An aspartate sits in the middle of this site on an alphaproteobacterial 2Fe-2S ferredoxin, on a short acidic helix beside a patch of nonpolar side chains and the C-terminal tail. The binder is a helical miniprotein of 64 residues.

Target sequence: MLRKIKVTFIINDEEERTVEAPIGLSILEIAHSNDLDLEGACEGSLACATCHVMLEEEFYNKLKKPTEAEEDMLDLAFGLTDTSRLGCQIILTEELDGIKVRLPSATRNIKL

Starting binder: HHHEGESERERRLRRAERRAVLQYLLYKADDARSEAERQFIYSLIRLVMENFSLDVARAVLAAV

This is the structural model for those sequences.
Amino acid sequence: MLRKIKVTFIINDEEERTVEAPIGLSILEIAHSNDLDLEGACEGSLACATCHVMLEEEFYNKLKKPTEAEEDMLDLAFGLTDTSRLGCQIILTEELDGIKVRLPSATRNIKL
Amino acid sequence: HHHEGESERERRLRRAERRAVLQYLLYKADDARSEAERQFIYSLIRLVMENFSLDVARAVLAAV
């Protein structure tokens, strides 16, 4: 049996969707598997910032620090906050059970 | 002690400066009046992404 945890997506600050998702998938993969509107134009290759998401501080502090490559790409994201990460870089682990992931209301797809 | 703290502090400051320049250029690209203007601003963004320094920052900000 696959280990699953609960992930809640917050859409436009009004709608919440909770899904159960296997450990080892990225937030981007989970969003796509559940037909959520998280763009991810580069499909996780760190070539865009369209999988930008925002977290609660508690869960943000549990993640591994972003790599320089992720930070460089985050600099291009629309609507950056102090808890911004790229959804393709957030890999589910057991300690992230109950994580809430806020989807931005708009994205900017810059082809560099 | 000033090498370790200063180096990390300098890195964080430079990253913050680069982010500020990039976000301003993105704002200008969103407000571009033509595709040609937008693509020019994107070329400045690529330059900053590849080679950030205060000299580069001054040059790109002067160009928009």

All structures here are predictions, and every effect on binding is computed from them rather than measured. Each candidate is made from, and compared with, the best design so far, called the template.

In the starting model, binder helix 1 lays R15, R18 and R19 along the target's acidic stretch of E71, D72 and the central aspartate, D75. Further along that binder helix, L22 and L26 meet target L76, Q23 hydrogen bonds to the target backbone, and D30 pairs with target R108. Binder helix 2 places Y42, I45 and R46 against the tail and M49 against target D72 and L76.

The first candidate, R11M/R19N/D30N, comes out far behind in the prediction. All three edits remove charges from helix 1. Binder R11 has no steady partner in the template, but R19 rests against target D75 and L80 and forms a salt bridge with D75, while D30 bridges to target R108. Neutral asparagine can replace neither ion pair, which may be why the candidate has no reliable placement, although the effect cannot be assigned to any one edit.

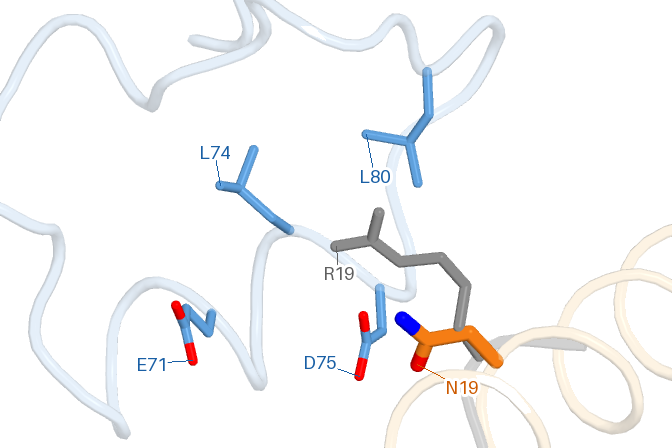
R19N laid onto the template's pose, with the old side chain in gray, the new one in orange, and target E71, L74, D75 and L80 in blue. Throughout, dashed lines are the polar contacts of just the one model drawn; the text goes by what most predictions agree on, which may be fewer bonds.

With L26M, the modelled interface deteriorates. The template's leucine, on helix 1, nestles among target L76, R108 and I110. Methionine is also nonpolar, but it is longer, unbranched and more flexible, and may fill that space less neatly. Its own contacts cannot be read, because the pose is uncertain.

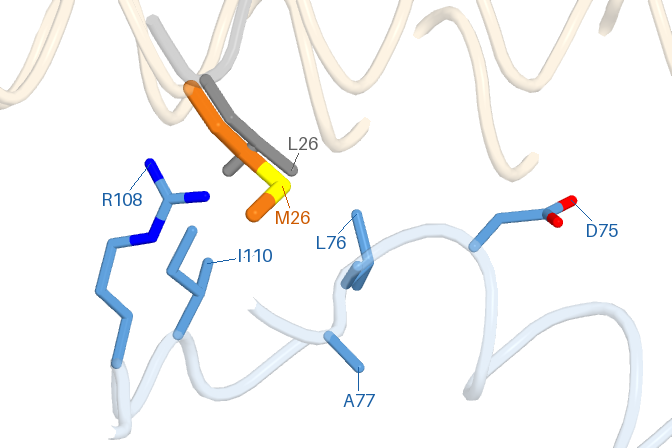
L26M with target D75, L76, A77, R108 and I110.

S7T/L13E/D30E is predicted to stabilize the complex. Binder position 7, in a loop, and position 13, in helix 1, make no steady contact with the target before or after. E30 keeps the salt bridge to target R108, and its extra methylene may let the carboxylate meet the arginine more comfortably, though the other two edits could equally contribute. All three pass into the template.

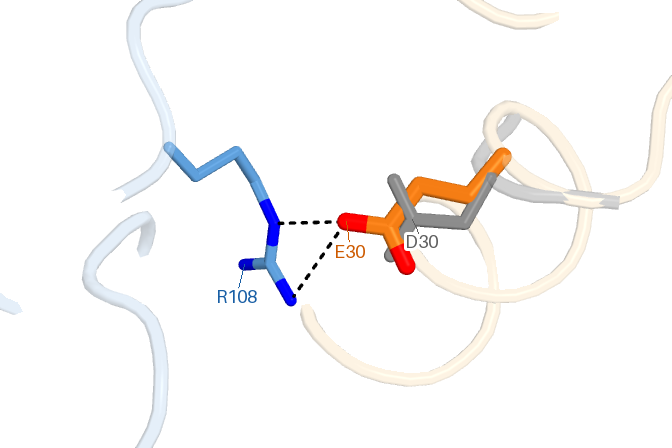
D30E beside target R108.

L54S comes out ahead in the prediction and is carried forward. The position lies in binder helix 3, where neither leucine nor serine engages the target. Elsewhere, binder R18 now leans on target D72 and hydrogen bonds to its backbone, while binder L22 loses touch with target D75, and binder M49 with D72. The binder may be settling a little differently, but the contacts do not show how a remote serine would cause that.

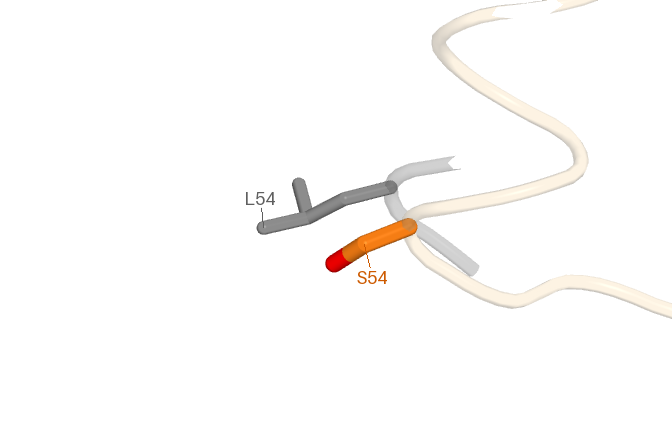
L54S, with no target residue close enough to be drawn.

L47R is expected to reduce affinity, so the template keeps its leucine. Neither side chain at this helix 2 position has a steady target partner, and the only contact change is that binder L22 touches target D75 again. That hardly explains the result. Swapping a nonpolar residue for a charged one might disturb the binder's own packing.

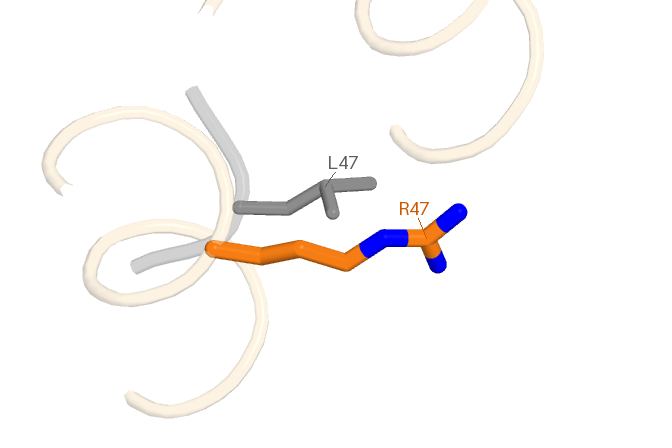
L47R, with no target residue within drawing range.

R11M/R19H/M49R is predicted to destabilize the complex severely. In the current template, binder R11 forms a salt bridge with target E71, R19 holds target D75 and L80, and M49 on helix 2 lies against target L76. The edits take two positive charges off helix 1, since histidine is mostly neutral, and put one where a nonpolar contact was. Any of these could account for the lack of a dependable pose.

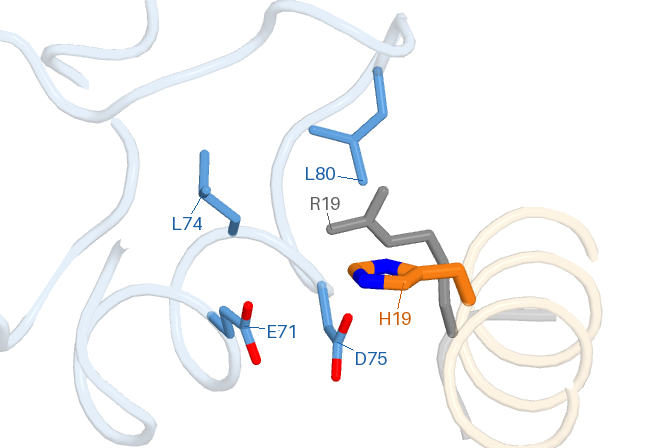
R19H with target E71, L74, D75 and L80.

R15K makes the modelled interface deteriorate sharply. From helix 1, the template's arginine forms salt bridges with target E68, E71, D72 and D75, and also lies against E71 and hydrogen bonds to its backbone. Lysine retains only the bridge to E71. Binder R18 also loses its backbone hydrogen bond to target D72, while L22 gains contact with target D75. Since the charge is unchanged, the likely difference is geometry: a broad, flat guanidinium group can serve several acceptors at once more readily than lysine's amine.

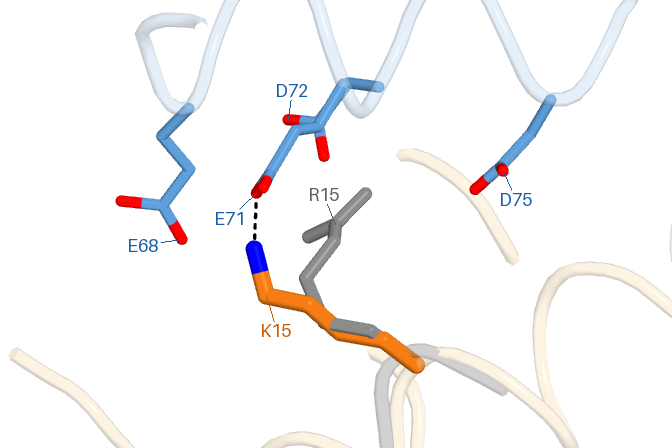
R15K among target E68, E71, D72 and D75.

The prediction puts L26F/E30S/R46H far behind the template. On helix 1, a bulky ring replaces the leucine that fits among target L76, R108 and I110, and serine removes the charge that pairs with R108. On helix 2, histidine replaces the long arginine that rests on target L112. The model cannot place this candidate with confidence, and the three effects cannot be separated.

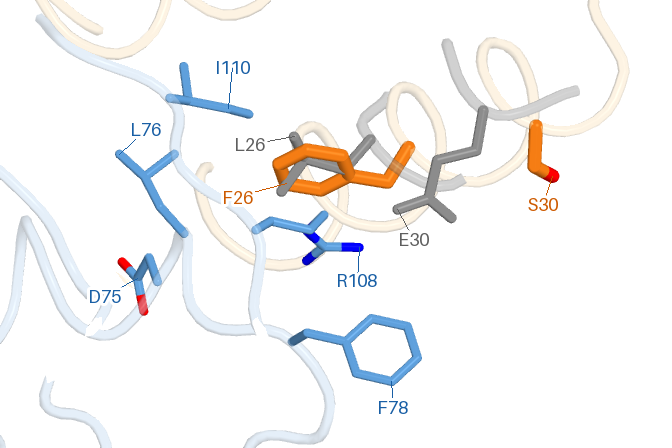
L26F and E30S with target D75, L76, F78, R108 and I110.

Q23E is expected to reduce affinity greatly. Binder Q23, in helix 1, hydrogen bonds to the backbone of target D75 and A77 and touches L80, whereas glutamate holds on to nothing steadily. The two side chains are nearly the same shape, but glutamate cannot donate a hydrogen bond to a backbone carbonyl, and its charge is probably unwelcome near D75. Binder R18 loses its backbone hydrogen bond too, and new packing by binder R15, L22 and M49 does not make up the difference.

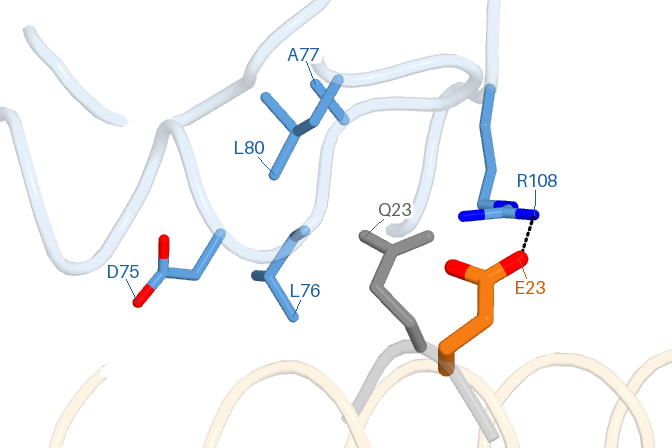
Q23E with target D75, L76, A77, L80 and R108.

For R15L, the prediction is a strongly destabilized complex. Leucine suits a helix, but it offers neither charge nor side-chain hydrogen bonds to the target's E68, E71, D72 and D75, all of which pair with the arginine. No trustworthy pose emerges, which suggests that binder R15 helps fix the position of helix 1.

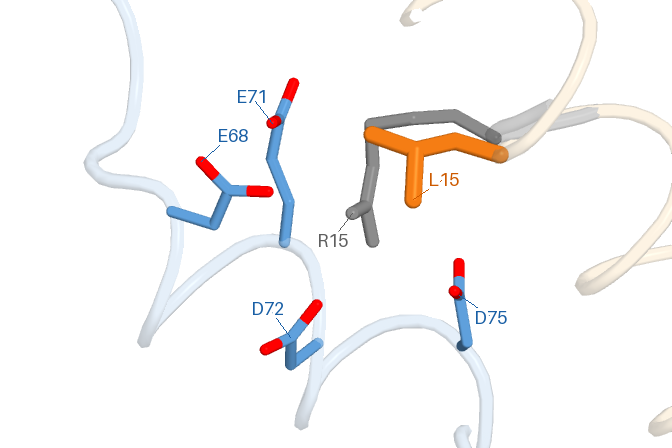
R15L laid onto the template's pose, with target E68, E71, D72 and D75.

With D55P the modelled interface improves, and the proline joins the template. Neither residue at this helix 3 position has a steady contact with the target, so the contacts offer no explanation. Proline is often well tolerated near the start of a helix, and it may stiffen this part of the binder.

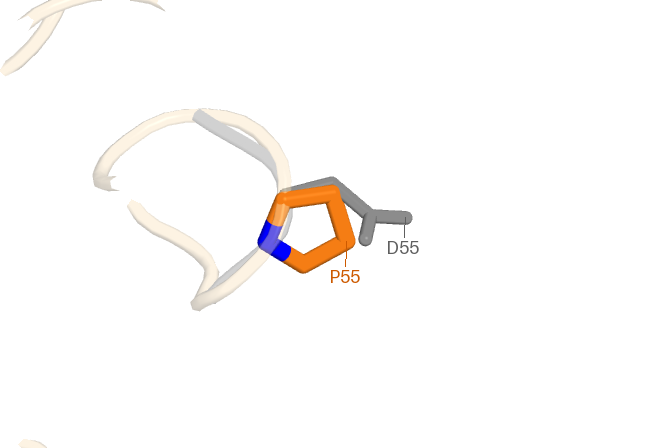
D55P, with no target residue near enough to appear.

E10R/E17I/E30A falls far behind in the prediction. Of these three helix 1 glutamates, only E30 has a steady target partner, R108, and alanine cannot keep that salt bridge. Its loss is the most direct explanation for a candidate that finds no reliable pose. However, the other edits also change the charge of the helix and may share responsibility.

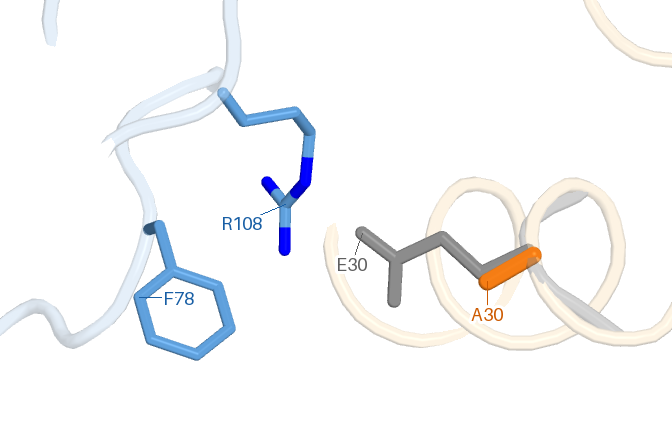
E30A laid onto the template's pose, with target F78 and R108.

A large drop in affinity is expected for R15Y. In this template, binder R15 bridges to target E71, D72 and D75 and hydrogen bonds to the E71 backbone. Tyrosine is large and can donate a hydrogen bond, but it is uncharged and stiff, and the placement of the binder becomes uncertain. Taken with lysine and leucine, this suggests that the acidic cluster needs arginine's combination of charge, reach and donor groups.

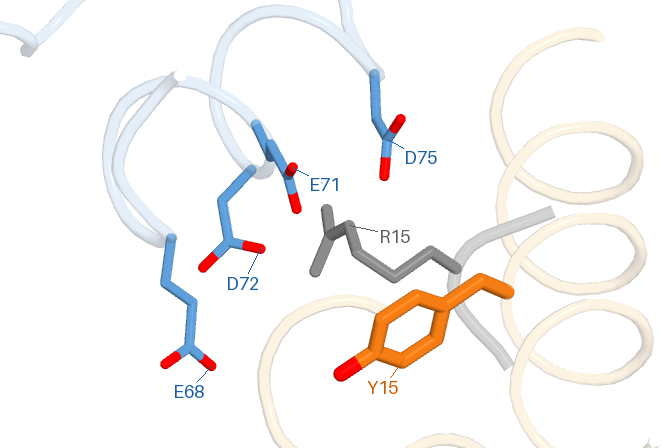
R15Y among target E68, E71, D72 and D75.

L22I is predicted to destabilize the complex markedly. The helix 1 leucine lies against target L76, while isoleucine meets target D75 instead, trading a nonpolar partner for a charged one. Binder R18 loses both its packing and its backbone hydrogen bond with target D72, although Y42 gains contact with target L112. Isoleucine branches next to the backbone, which probably makes L76 harder to reach and suits the helix less well.

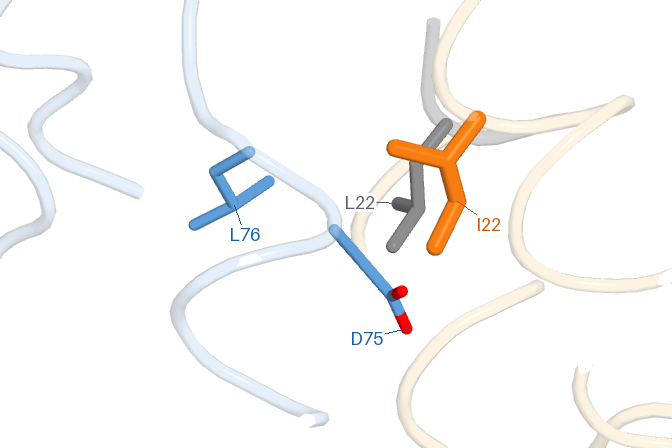
L22I beside target D75 and L76.

Q23E, now made on the template carrying P55, comes out far behind in this prediction as well. The glutamine's hydrogen bonds to the backbone of target D75 and A77 are again at stake, and this time the binder has no dependable pose at all. The agreement between two templates supports the inference that this spot needs a neutral donor.

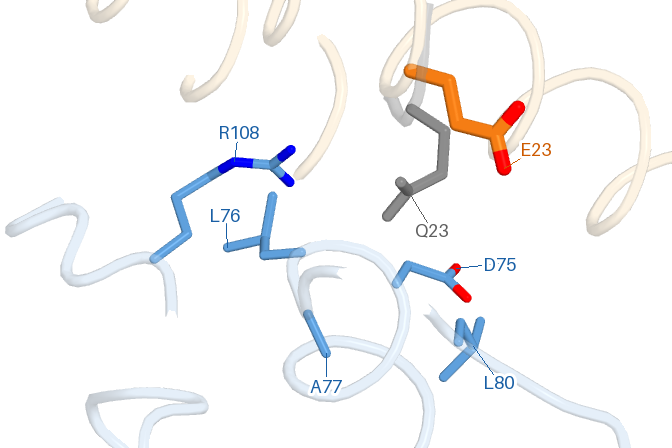
Q23E near target D75, L76, A77, L80 and R108.

When L26M is made on the current template, the modelled interface deteriorates greatly. Methionine keeps contact with target L76 and reaches M73, but gives up the leucine's contacts with target R108 and I110. The salt bridge from binder R11 to target E71 also disappears. Leucine's value seems to lie in touching the target's helix and its tail together, which methionine does not do here.

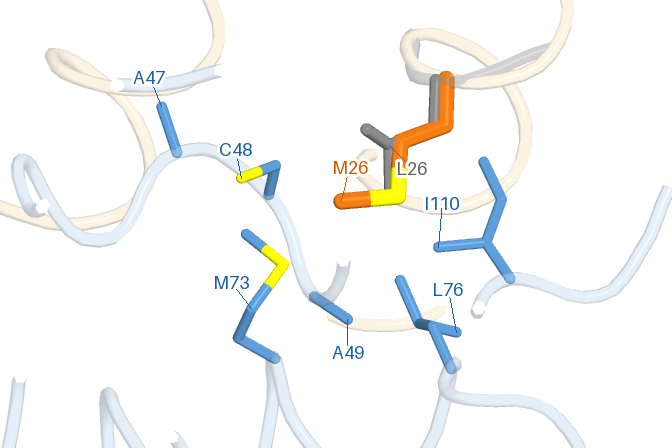
L26M, with the old binder laid onto the new pose and target A47, C48, A49, M73, L76 and I110 drawn.

E30P is expected to reduce affinity substantially. The salt bridge to target R108 is gone, and proline makes no steady contact in its place. Binder R18 loses its backbone hydrogen bond to target D72, while binder L22 and M49 pick up contacts with target D75 and D72, respectively. Proline also lacks a backbone NH, so distortion of helix 1 may add to the cost of the missing charge.

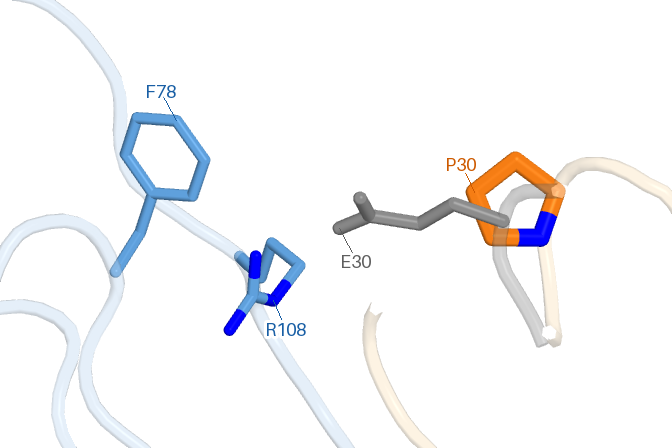
E30P with target F78 and R108.

L22V comes out behind in the prediction. Where the binder's leucine sits against target L76, the shorter valine only grazes D75 and L76. Binder R15 loses its bridge to target D75, and both R15 and R18 lose their hydrogen bonds to the target backbone. New contacts from binder Y27 to target F78, and from binder M49 to target D72 and D75, do not compensate. As with isoleucine, a side chain branched next to the backbone appears to reach L76 poorly.

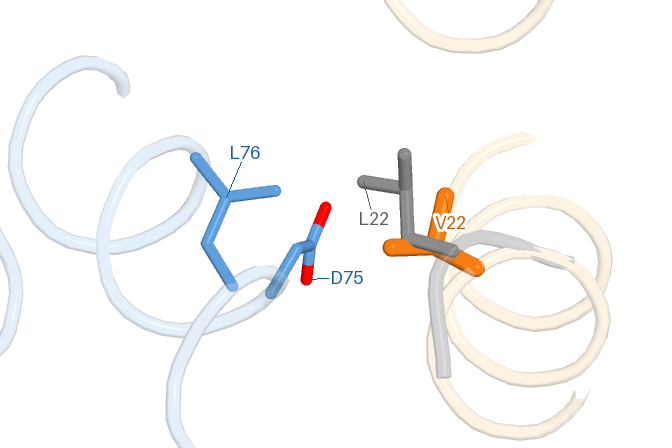
L22V beside target D75 and L76.

The best design overall is S7T/L13E/D30E/L54S/D55P, which comes out far ahead of the starting binder in the prediction and has a confidently modelled interface. Of its edited residues, only E30 contacts the target steadily.

Final binder: HHHEGETERERRERRAERRAVLQYLLYKAEDARSEAERQFIYSLIRLVMENFSSPVARAVLAAV

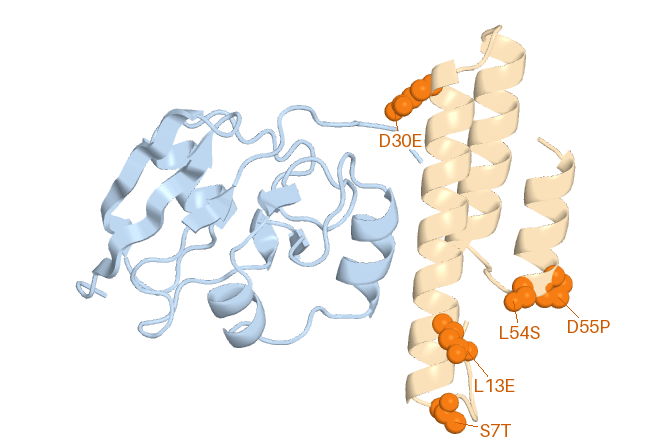
The whole final complex, with the target in pale blue, the binder in pale orange and the side chains that differ from the start as orange spheres.

The predictions favor a binder that meets the target's acidic helix with arginines. Binder R15, facing target E71, D72 and D75, is the clearest case, since even lysine falls far short. R11, R18 and R19 extend that network, though none is tested alone. Further along helix 1, the models prefer leucine at 22 against target L76, glutamine at 23 for the backbone of target D75 and A77, leucine at 26 among target L76, R108 and I110, and an acidic residue at 30 for target R108. On helix 2, Y42, I45, R46 and M49 supply packing surface for target I110, L112 and L76, with less evidence about which side chains are best.

The predictions argue against replacing R15, putting a negative charge at binder position 23, using β-branched residues at 22 or methionine at 26, and placing proline at 30 or arginine at 47. They favor keeping the central contacts exactly as they are, even against conservative swaps, and leave room for gains away from the interface, as with serine at 54 and proline at 55 in binder helix 3.